Engineer: The target is a DUF721 domain-containing protein from Parabacteroides.

Target sequence: MRRTNVQPIGEILRDFFEDNPEIYEKIMEVRIERTWPKILGPMAQQYTSLMYVRDRILYVYMKSAVLRTELLYCKDKLRDSINKELGSGYLFDLVIR

Starting binder sequence: MSDEEIAKIAIELLIKLAKEHRSHSEKIQKKSPSLERVKKEGKEIDPKLFKEALEVIYELYEEQ

Computed backbone of the complex, before any changes:
């Protein structure tokens, strides 16, 4: 009845993330970094000076005042696009500076 | 927690999975031959492998 030769890796990894929430947060940050140019186009990295995630909020610092203003205007749409690419509602908000 | 501490914990998890299960060891080796080299030496923390280790862990998680 029971299979004894394979541990449920999903259970191991879920426990790992529960024990190490900062690692899960860093993983989401890396995934967002990879999604950023897909949403904003190939020049996104050129105009982004800093990006990090804390407490499910994405902090983004832009080198261009024009781009910053445009992103602020569509902040909620941008958050929803990122969450769609992540496959979950992970981000609560964006802080664009 | 520093990136180096995160990398150490992630690499230790992957080593544990590889030692406990042949299927996990083969999968980890296929996804990251560079991590296998670091595991073998056990001395070097390479920041370039940090994101690679996180990616392998997440890919294993996603396959659930």
């Amino acid at each position: 009845m029971r299979r004894t030769n394979v541990q449920p890796i999903g259970e191991i990894l879920r426990d790992f993330f529960e024990d190490n929430p900062e690692i899960y947060e860093k993983i989401m940050e890396v995934r967002i970094e990879r999604t950023w140019p897909k949403i904003l186009g190939p020049m996104a990295q050129q105009y982004t000076s800093l990006m990090y995630v804390r407490d499910r909020i994405l902090y983004v610092y832009m080198k261009s005042a024009v781009l910053r203003t445009e992103l602020l205007y569509c902040k909620d749409k941008l958050r929803d696009s990122i969450n769609k690419e992540l496959g979950s509602g992970y981000l609560f908000d964006l802080v664009i500076r | 927690m520093s990136d180096e501490e995160i990398a150490k914990i992630a690499i230790e998890l992957l080593i544990k999975l590889a030692k406990e299960h042949r299927s996990h060891s083969e999968k980890i080796q296929k996804k990251s031959p560079s991590l296998e080299r670091v595991k073998k030496e056990g001395k070097e923390i390479d920041p370039k492998l940090f994101k690679e280790a996180l990616e392998v862990i997440y890919e294993l998680y996603e396959e659930q």

Analyst: Everything said here about structures and binding comes from computational predictions, not measurements.

Engineer: After L60W, is the binder predicted to hold the target more or less avidly than the starting design, our first reference?

Analyst: Less avidly, it seems. The binder's Leu60, in helix 4, rests against the target's Ile9. With tryptophan there, no reliable bound arrangement emerges, so I can only infer that the large indole ring fits poorly where leucine sat. Leu60 stays.

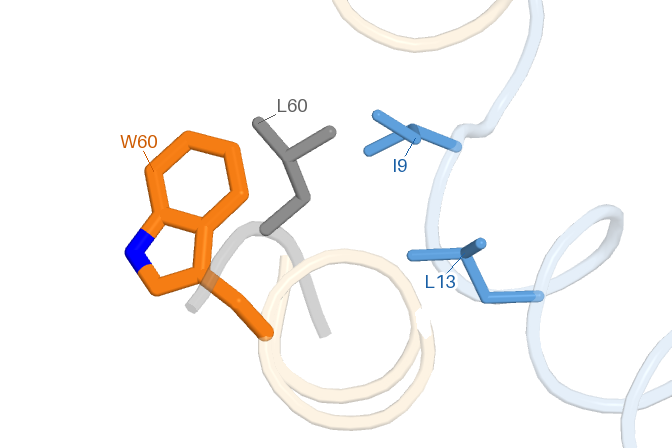
L60W near the target's Ile9 and Leu13, with the variant overlaid on the earlier design's pose, the old side chain gray, the new one orange and target residues blue. The close-ups each come from a single predicted structure, whose polar contacts are dashed; the text counts only contacts that most of the models share.

Engineer: Claim: the Y58W variant and the reference bind about equally in the model. True or false?

Analyst: False; the variant is predicted to bind far better. Tyr58, in binder helix 4, touches the target's Ile27 and Arg31 and hydrogen-bonds to that arginine. Tryptophan gives up the hydrogen bond but keeps both neighbours and also reaches the target's Phe17, Tyr24 and Met28. Covering this largely nonpolar patch probably outweighs the lost bond. The binder's Leu17 also picks up the target's Ile9. This variant becomes the reference.

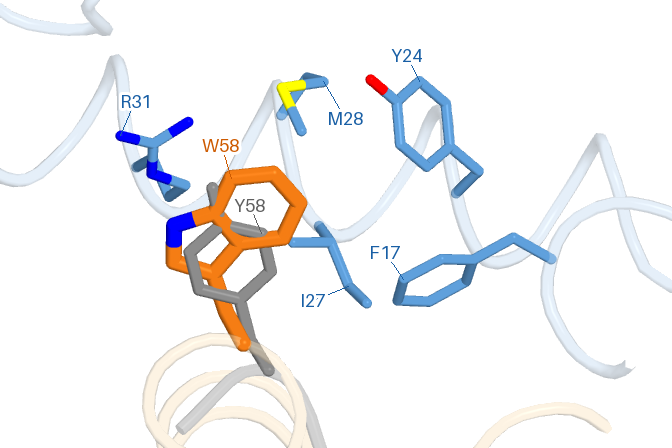
Y58W among the target's Phe17, Tyr24, Ile27, Met28 and Arg31.

Engineer: Is the variant with both M1Y and F50R a stronger predicted binder than the reference?

Analyst: No, about equivalent. At the binder's N-terminus, Met1 only grazes the target's Glu22 and Ile23, while tyrosine settles against Glu22. In helix 4, Phe50 leans on the target's Lys26, whereas arginine finds no lasting partner. A small gain may offset a small loss, or neither may matter much. Neither substitution is kept.

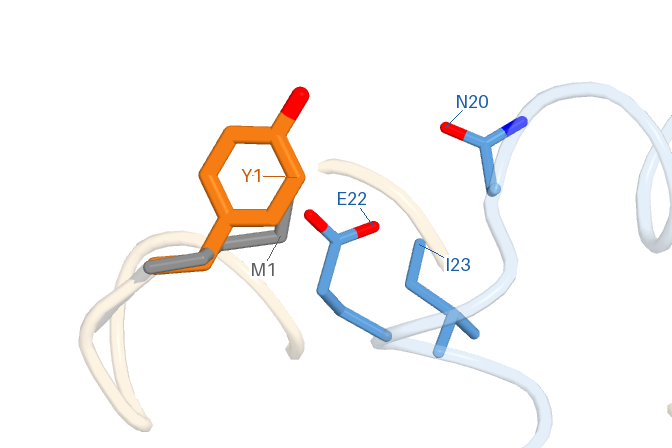
M1Y beside the target's Asn20, Glu22 and Ile23.

Engineer: Tell me whether the L17Q variant gains or loses predicted affinity.

Analyst: It loses a great deal. Leu17, in binder helix 1, lies against the target's Ile9 and Ile12, and the glutamine variant has no dependable docked position. A polar amide is presumably a poor partner for isoleucines, which offer it no side-chain hydrogen bonds. Leu17 stays.

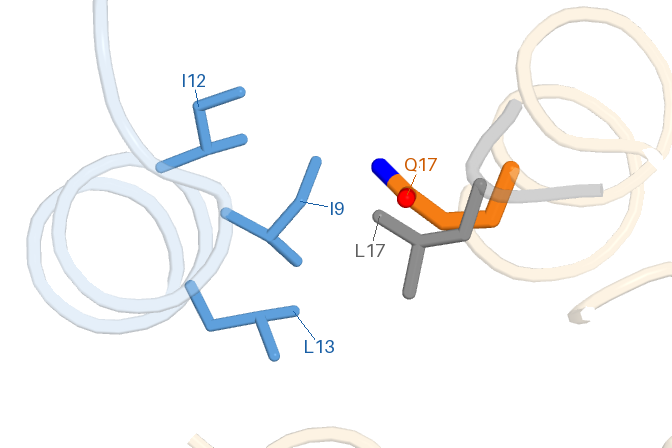
L17Q near the target's Ile9, Ile12 and Leu13.

Engineer: In the computational model, does L13V tighten or loosen the complex?

Analyst: It loosens it considerably. Leucine and valine at this position in binder helix 1 both touch the target's Phe16, but elsewhere the binder's Glu62 loses a salt bridge to the target's Arg31. Valine is shorter and branches at its beta carbon, so it may fill the space less well and suit the helix less. The reference is unchanged.

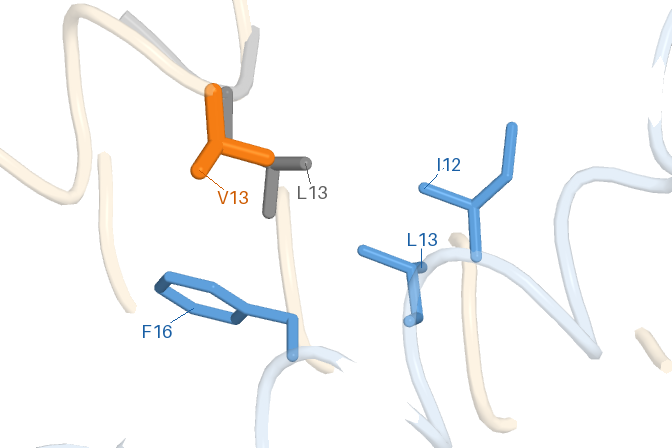
L13V beside the target's Ile12, Leu13 and Phe16.

Engineer: How is the E55Q variant expected to fare against the reference?

Analyst: About equally. Glu55, in binder helix 4, touches the target's Val30 and forms a salt bridge with Arg34. Glutamine leaves Val30 but lies against Arg34 and hydrogen-bonds to it, so the charge appears dispensable. The bridge from the binder's Glu62 to the target's Arg31 vanishes here too, suggesting that its loss alone doesn't explain the L13V result. Glu55 stays.

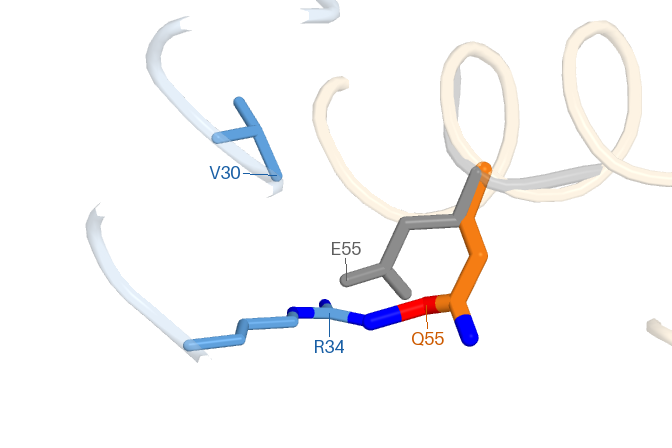
E55Q with the target's Val30 and Arg34.

Engineer: After L54Y, does the modelled binder hold the target more or less avidly?

Analyst: Apparently neither; predicted binding looks about unchanged. Leu54, in binder helix 4, contacts the target's Lys26 and Ile27, and tyrosine adds Ile23 and Val30. The binder's Ile6, Ala10 and Ile57 gain contacts too, but its Leu17, Phe50 and Glu62 lose some. The ring seems to redistribute the packing without improving it, so Leu54 stays.

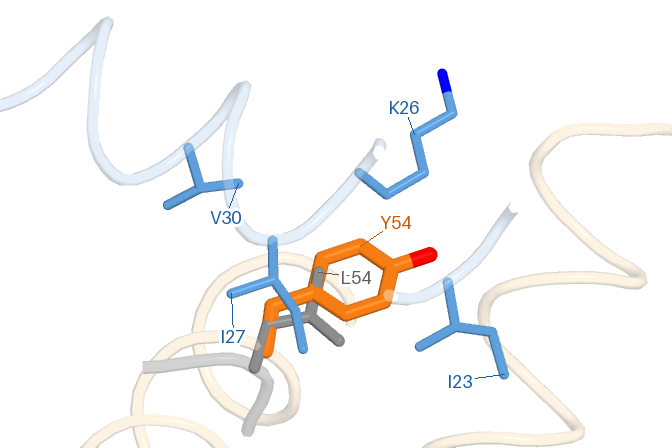
L54Y against the target's Ile23, Lys26, Ile27 and Val30.

Engineer: Claim: the I9F variant and the reference have about equal predicted affinity. True or false?

Analyst: False; the variant is predicted to bind far worse. The binder's Ile9, in helix 1, nestles against the target's Phe16 and Ile23. Phenylalanine touches the same residues, so the contacts don't explain the drop. Perhaps the rigid ring is the wrong shape for the space. The binder keeps its isoleucine.

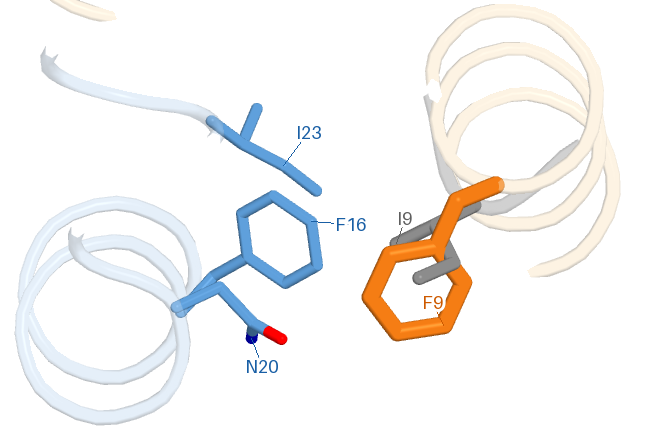
I9F beside the target's Phe16, Asn20 and Ile23.

Engineer: Is the L17K variant a stronger binder than the reference in the model?

Analyst: No, it is predicted to be much weaker. Lysine replaces the leucine that meets the target's Ile9 and Ile12, and the model no longer places the binder with confidence. As both glutamine and lysine fare badly, this position probably needs a nonpolar side chain. Leu17 stays again.

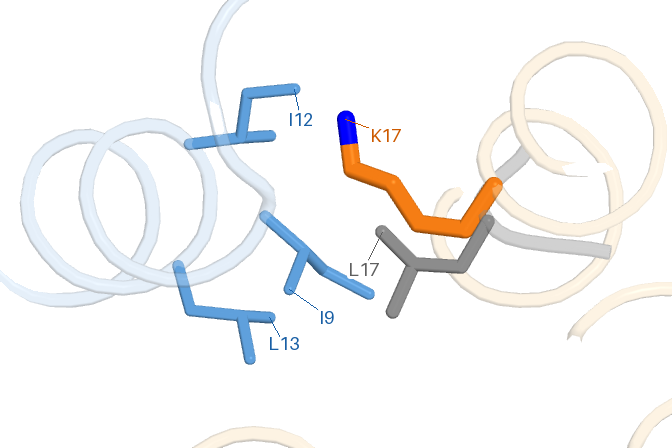
L17K near the target's Ile9, Ile12 and Leu13.

Engineer: Tell me whether the K51D variant is expected to gain or lose affinity.

Analyst: It loses predicted affinity, by a wide margin. Lys51, in binder helix 4, lies along the target's Val30 and forms a salt bridge with Glu33. The aspartate variant yields no trustworthy complex. Aspartate probably lacks the reach to cover Val30 and would bring a like charge near Glu33, though this trial can't separate those effects. Lys51 stays.

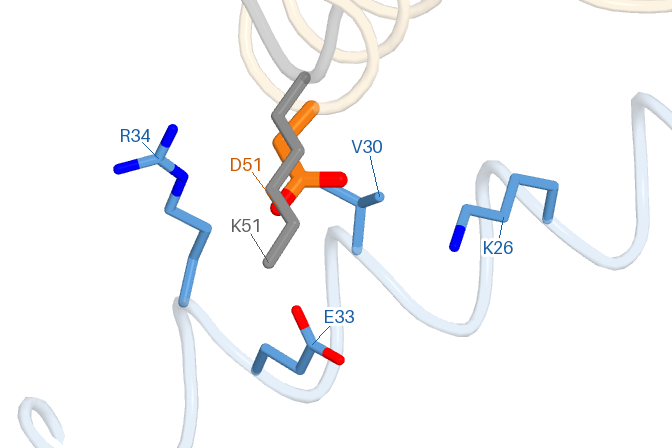
K51D near the target's Lys26, Val30, Glu33 and Arg34.

Engineer: In the model, do L13F and P47E together tighten or loosen the complex?

Analyst: They tighten it. Where the binder's Leu13 touches only the target's Phe16, phenylalanine also reaches the target's Ile12 and Leu13. Position 47, in binder helix 4, has no persistent target contact as proline or glutamate. Elsewhere, the binder's His21 gains the target's Ile12 and its Ile57 gains Phe16, while its Ile6 leaves Lys26 and its Glu55 leaves Val30. The ring's wider coverage is a plausible cause, but the substitutions come together and neither can take sole credit. Both enter the reference.

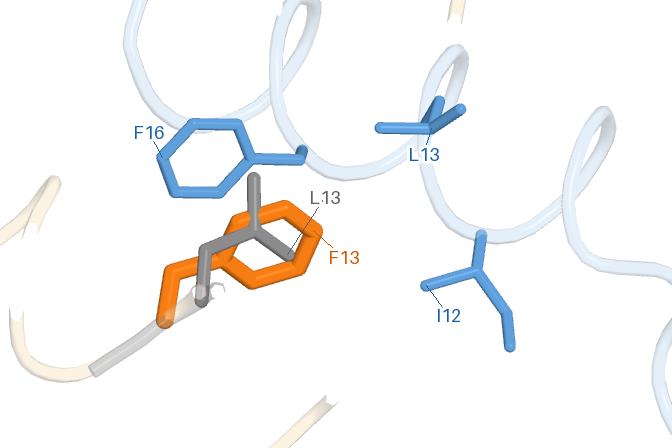
L13F against the target's Ile12, Leu13 and Phe16.

Engineer: Briefly, how does the E55M variant fare against the reference in the predictions?

Analyst: About equally. Methionine trades the binder's salt bridge with the target's Arg34 for packing against Val30 and Arg31. Taken with E55Q, this suggests that position 55 accepts charged, polar or nonpolar side chains of roughly this length. Glu55 is retained.

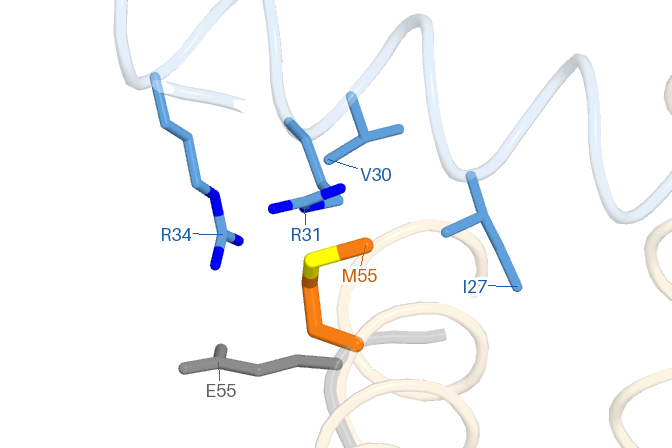
E55M near the target's Ile27, Val30, Arg31 and Arg34.

Engineer: After F13I, is the binder expected to hold the target more or less avidly?

Analyst: Much less avidly, the predictions say. Isoleucine keeps the target's Phe16 but loses its Ile12 and Leu13. The binder's Met1 also leaves the target's Glu22, and its His21 leaves Ile12. Leucine is the same size and was tolerated earlier, so the beta branching that isoleucine shares with valine may matter alongside the lost coverage. Phe13 stays.

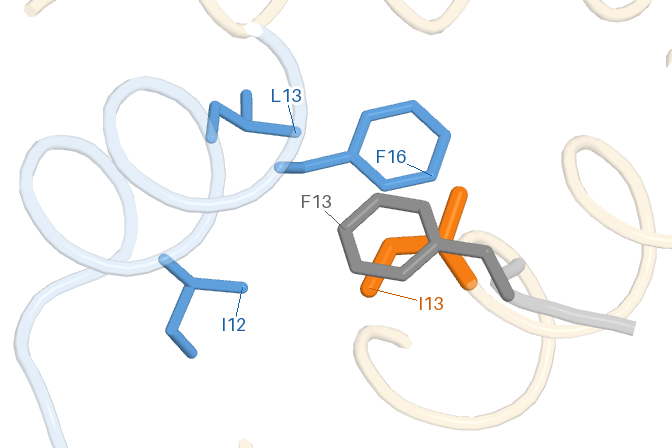
F13I beside the target's Ile12, Leu13 and Phe16.

Engineer: Claim: the H24M variant and the reference bind about equally in the model. True or false?

Analyst: False; the variant is predicted to bind better. Histidine and methionine at this position in binder helix 2 both touch the target's Ile9, but flexible, nonpolar methionine may match it more closely. Elsewhere, the binder's Met1 gains a backbone hydrogen bond to the target's Glu22 and its Glu55 regains Val30, while its Leu17 loses the target's Ile9. H24M joins the reference.

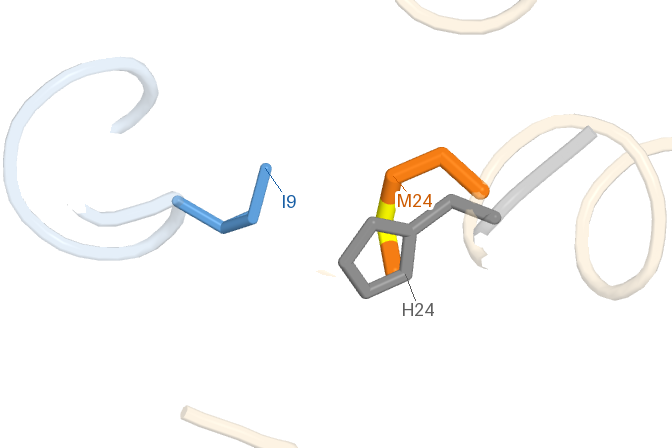
H24M against the target's Ile9.

Engineer: Is the variant with F13I and E20G a stronger predicted binder than the reference?

Analyst: No, weaker. The binder's Ile13 again keeps only the target's Phe16, and its Met1 and His21 lose the same contacts as before, although its Leu17 now meets the target's Ile12 and Leu13. Glu20, in binder helix 1, has no stable target contact, and glycine merely brushes the target's Val6. The drop is milder than with F13I alone, but the reference has changed too, so glycine can't be credited. Neither substitution is kept.

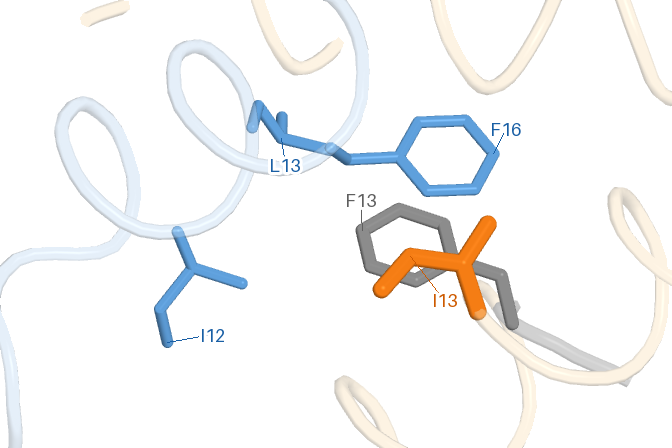
F13I with the target's Ile12, Leu13 and Phe16.

Engineer: Tell me whether the Y61H variant gains or loses affinity in the model.

Analyst: Neither; predicted affinity is about unchanged. Tyr61, in binder helix 4, touches the target's Leu13 and Phe17, while histidine keeps only Phe17. A smaller ring against that phenylalanine seems sufficient. Tyr61 stays.

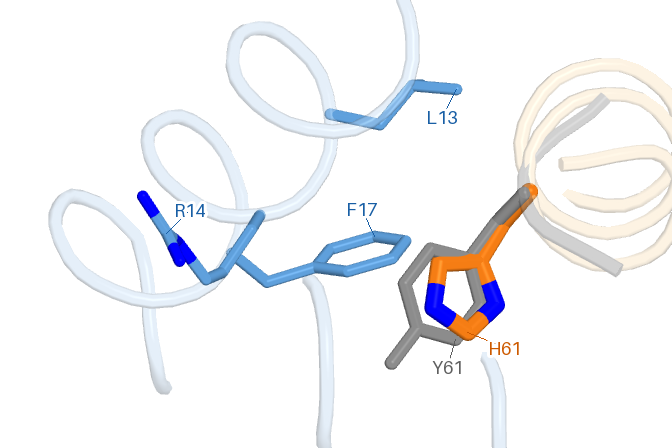
Y61H near the target's Leu13, Arg14 and Phe17.

Engineer: Which design is best overall?

Analyst: The one carrying L13F, H24M, P47E and Y58W. It is predicted to bind far better than the starting design, with a confidently modelled interface.

Final binder sequence: MSDEEIAKIAIEFLIKLAKEHRSMSEKIQKKSPSLERVKKEGKEIDEKLFKEALEVIWELYEEQ

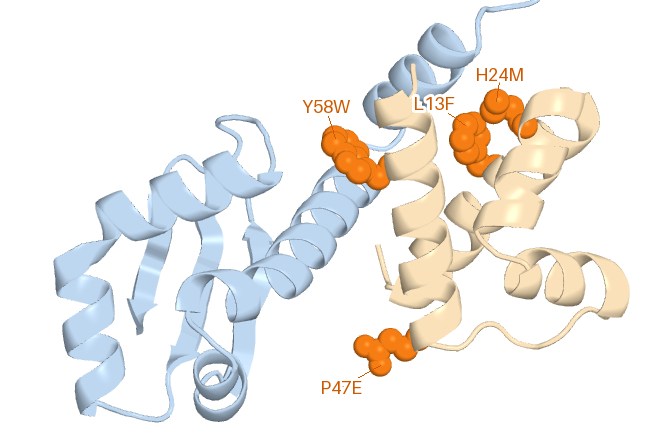
The final complex, with the target pale blue, the binder pale orange and side chains that differ from the start as orange spheres.

Engineer: What does this target want from a binder?

Analyst: The predictions favor well-fitted nonpolar side chains against its helices. The clearest gain is the binder's Trp58, spanning the target's Phe17, Tyr24, Ile27, Met28 and Arg31. They also favor binder Phe13 over the target's Ile12, Leu13 and Phe16, binder Ile9 against Phe16 and Ile23, and binder Met24 against the target's Ile9. Leucine is preferred at binder positions 17 and 60, and lysine at 51, where it pairs with the target's Glu33. Binder positions 54, 55 and 61 tolerate the alternatives tried.

The predictions argue against valine or isoleucine at binder position 13, polar or charged side chains at 17, aspartate at 51, phenylalanine at 9 and tryptophan at 60. Extra bulk appears to help only where the target's surface has room to use it.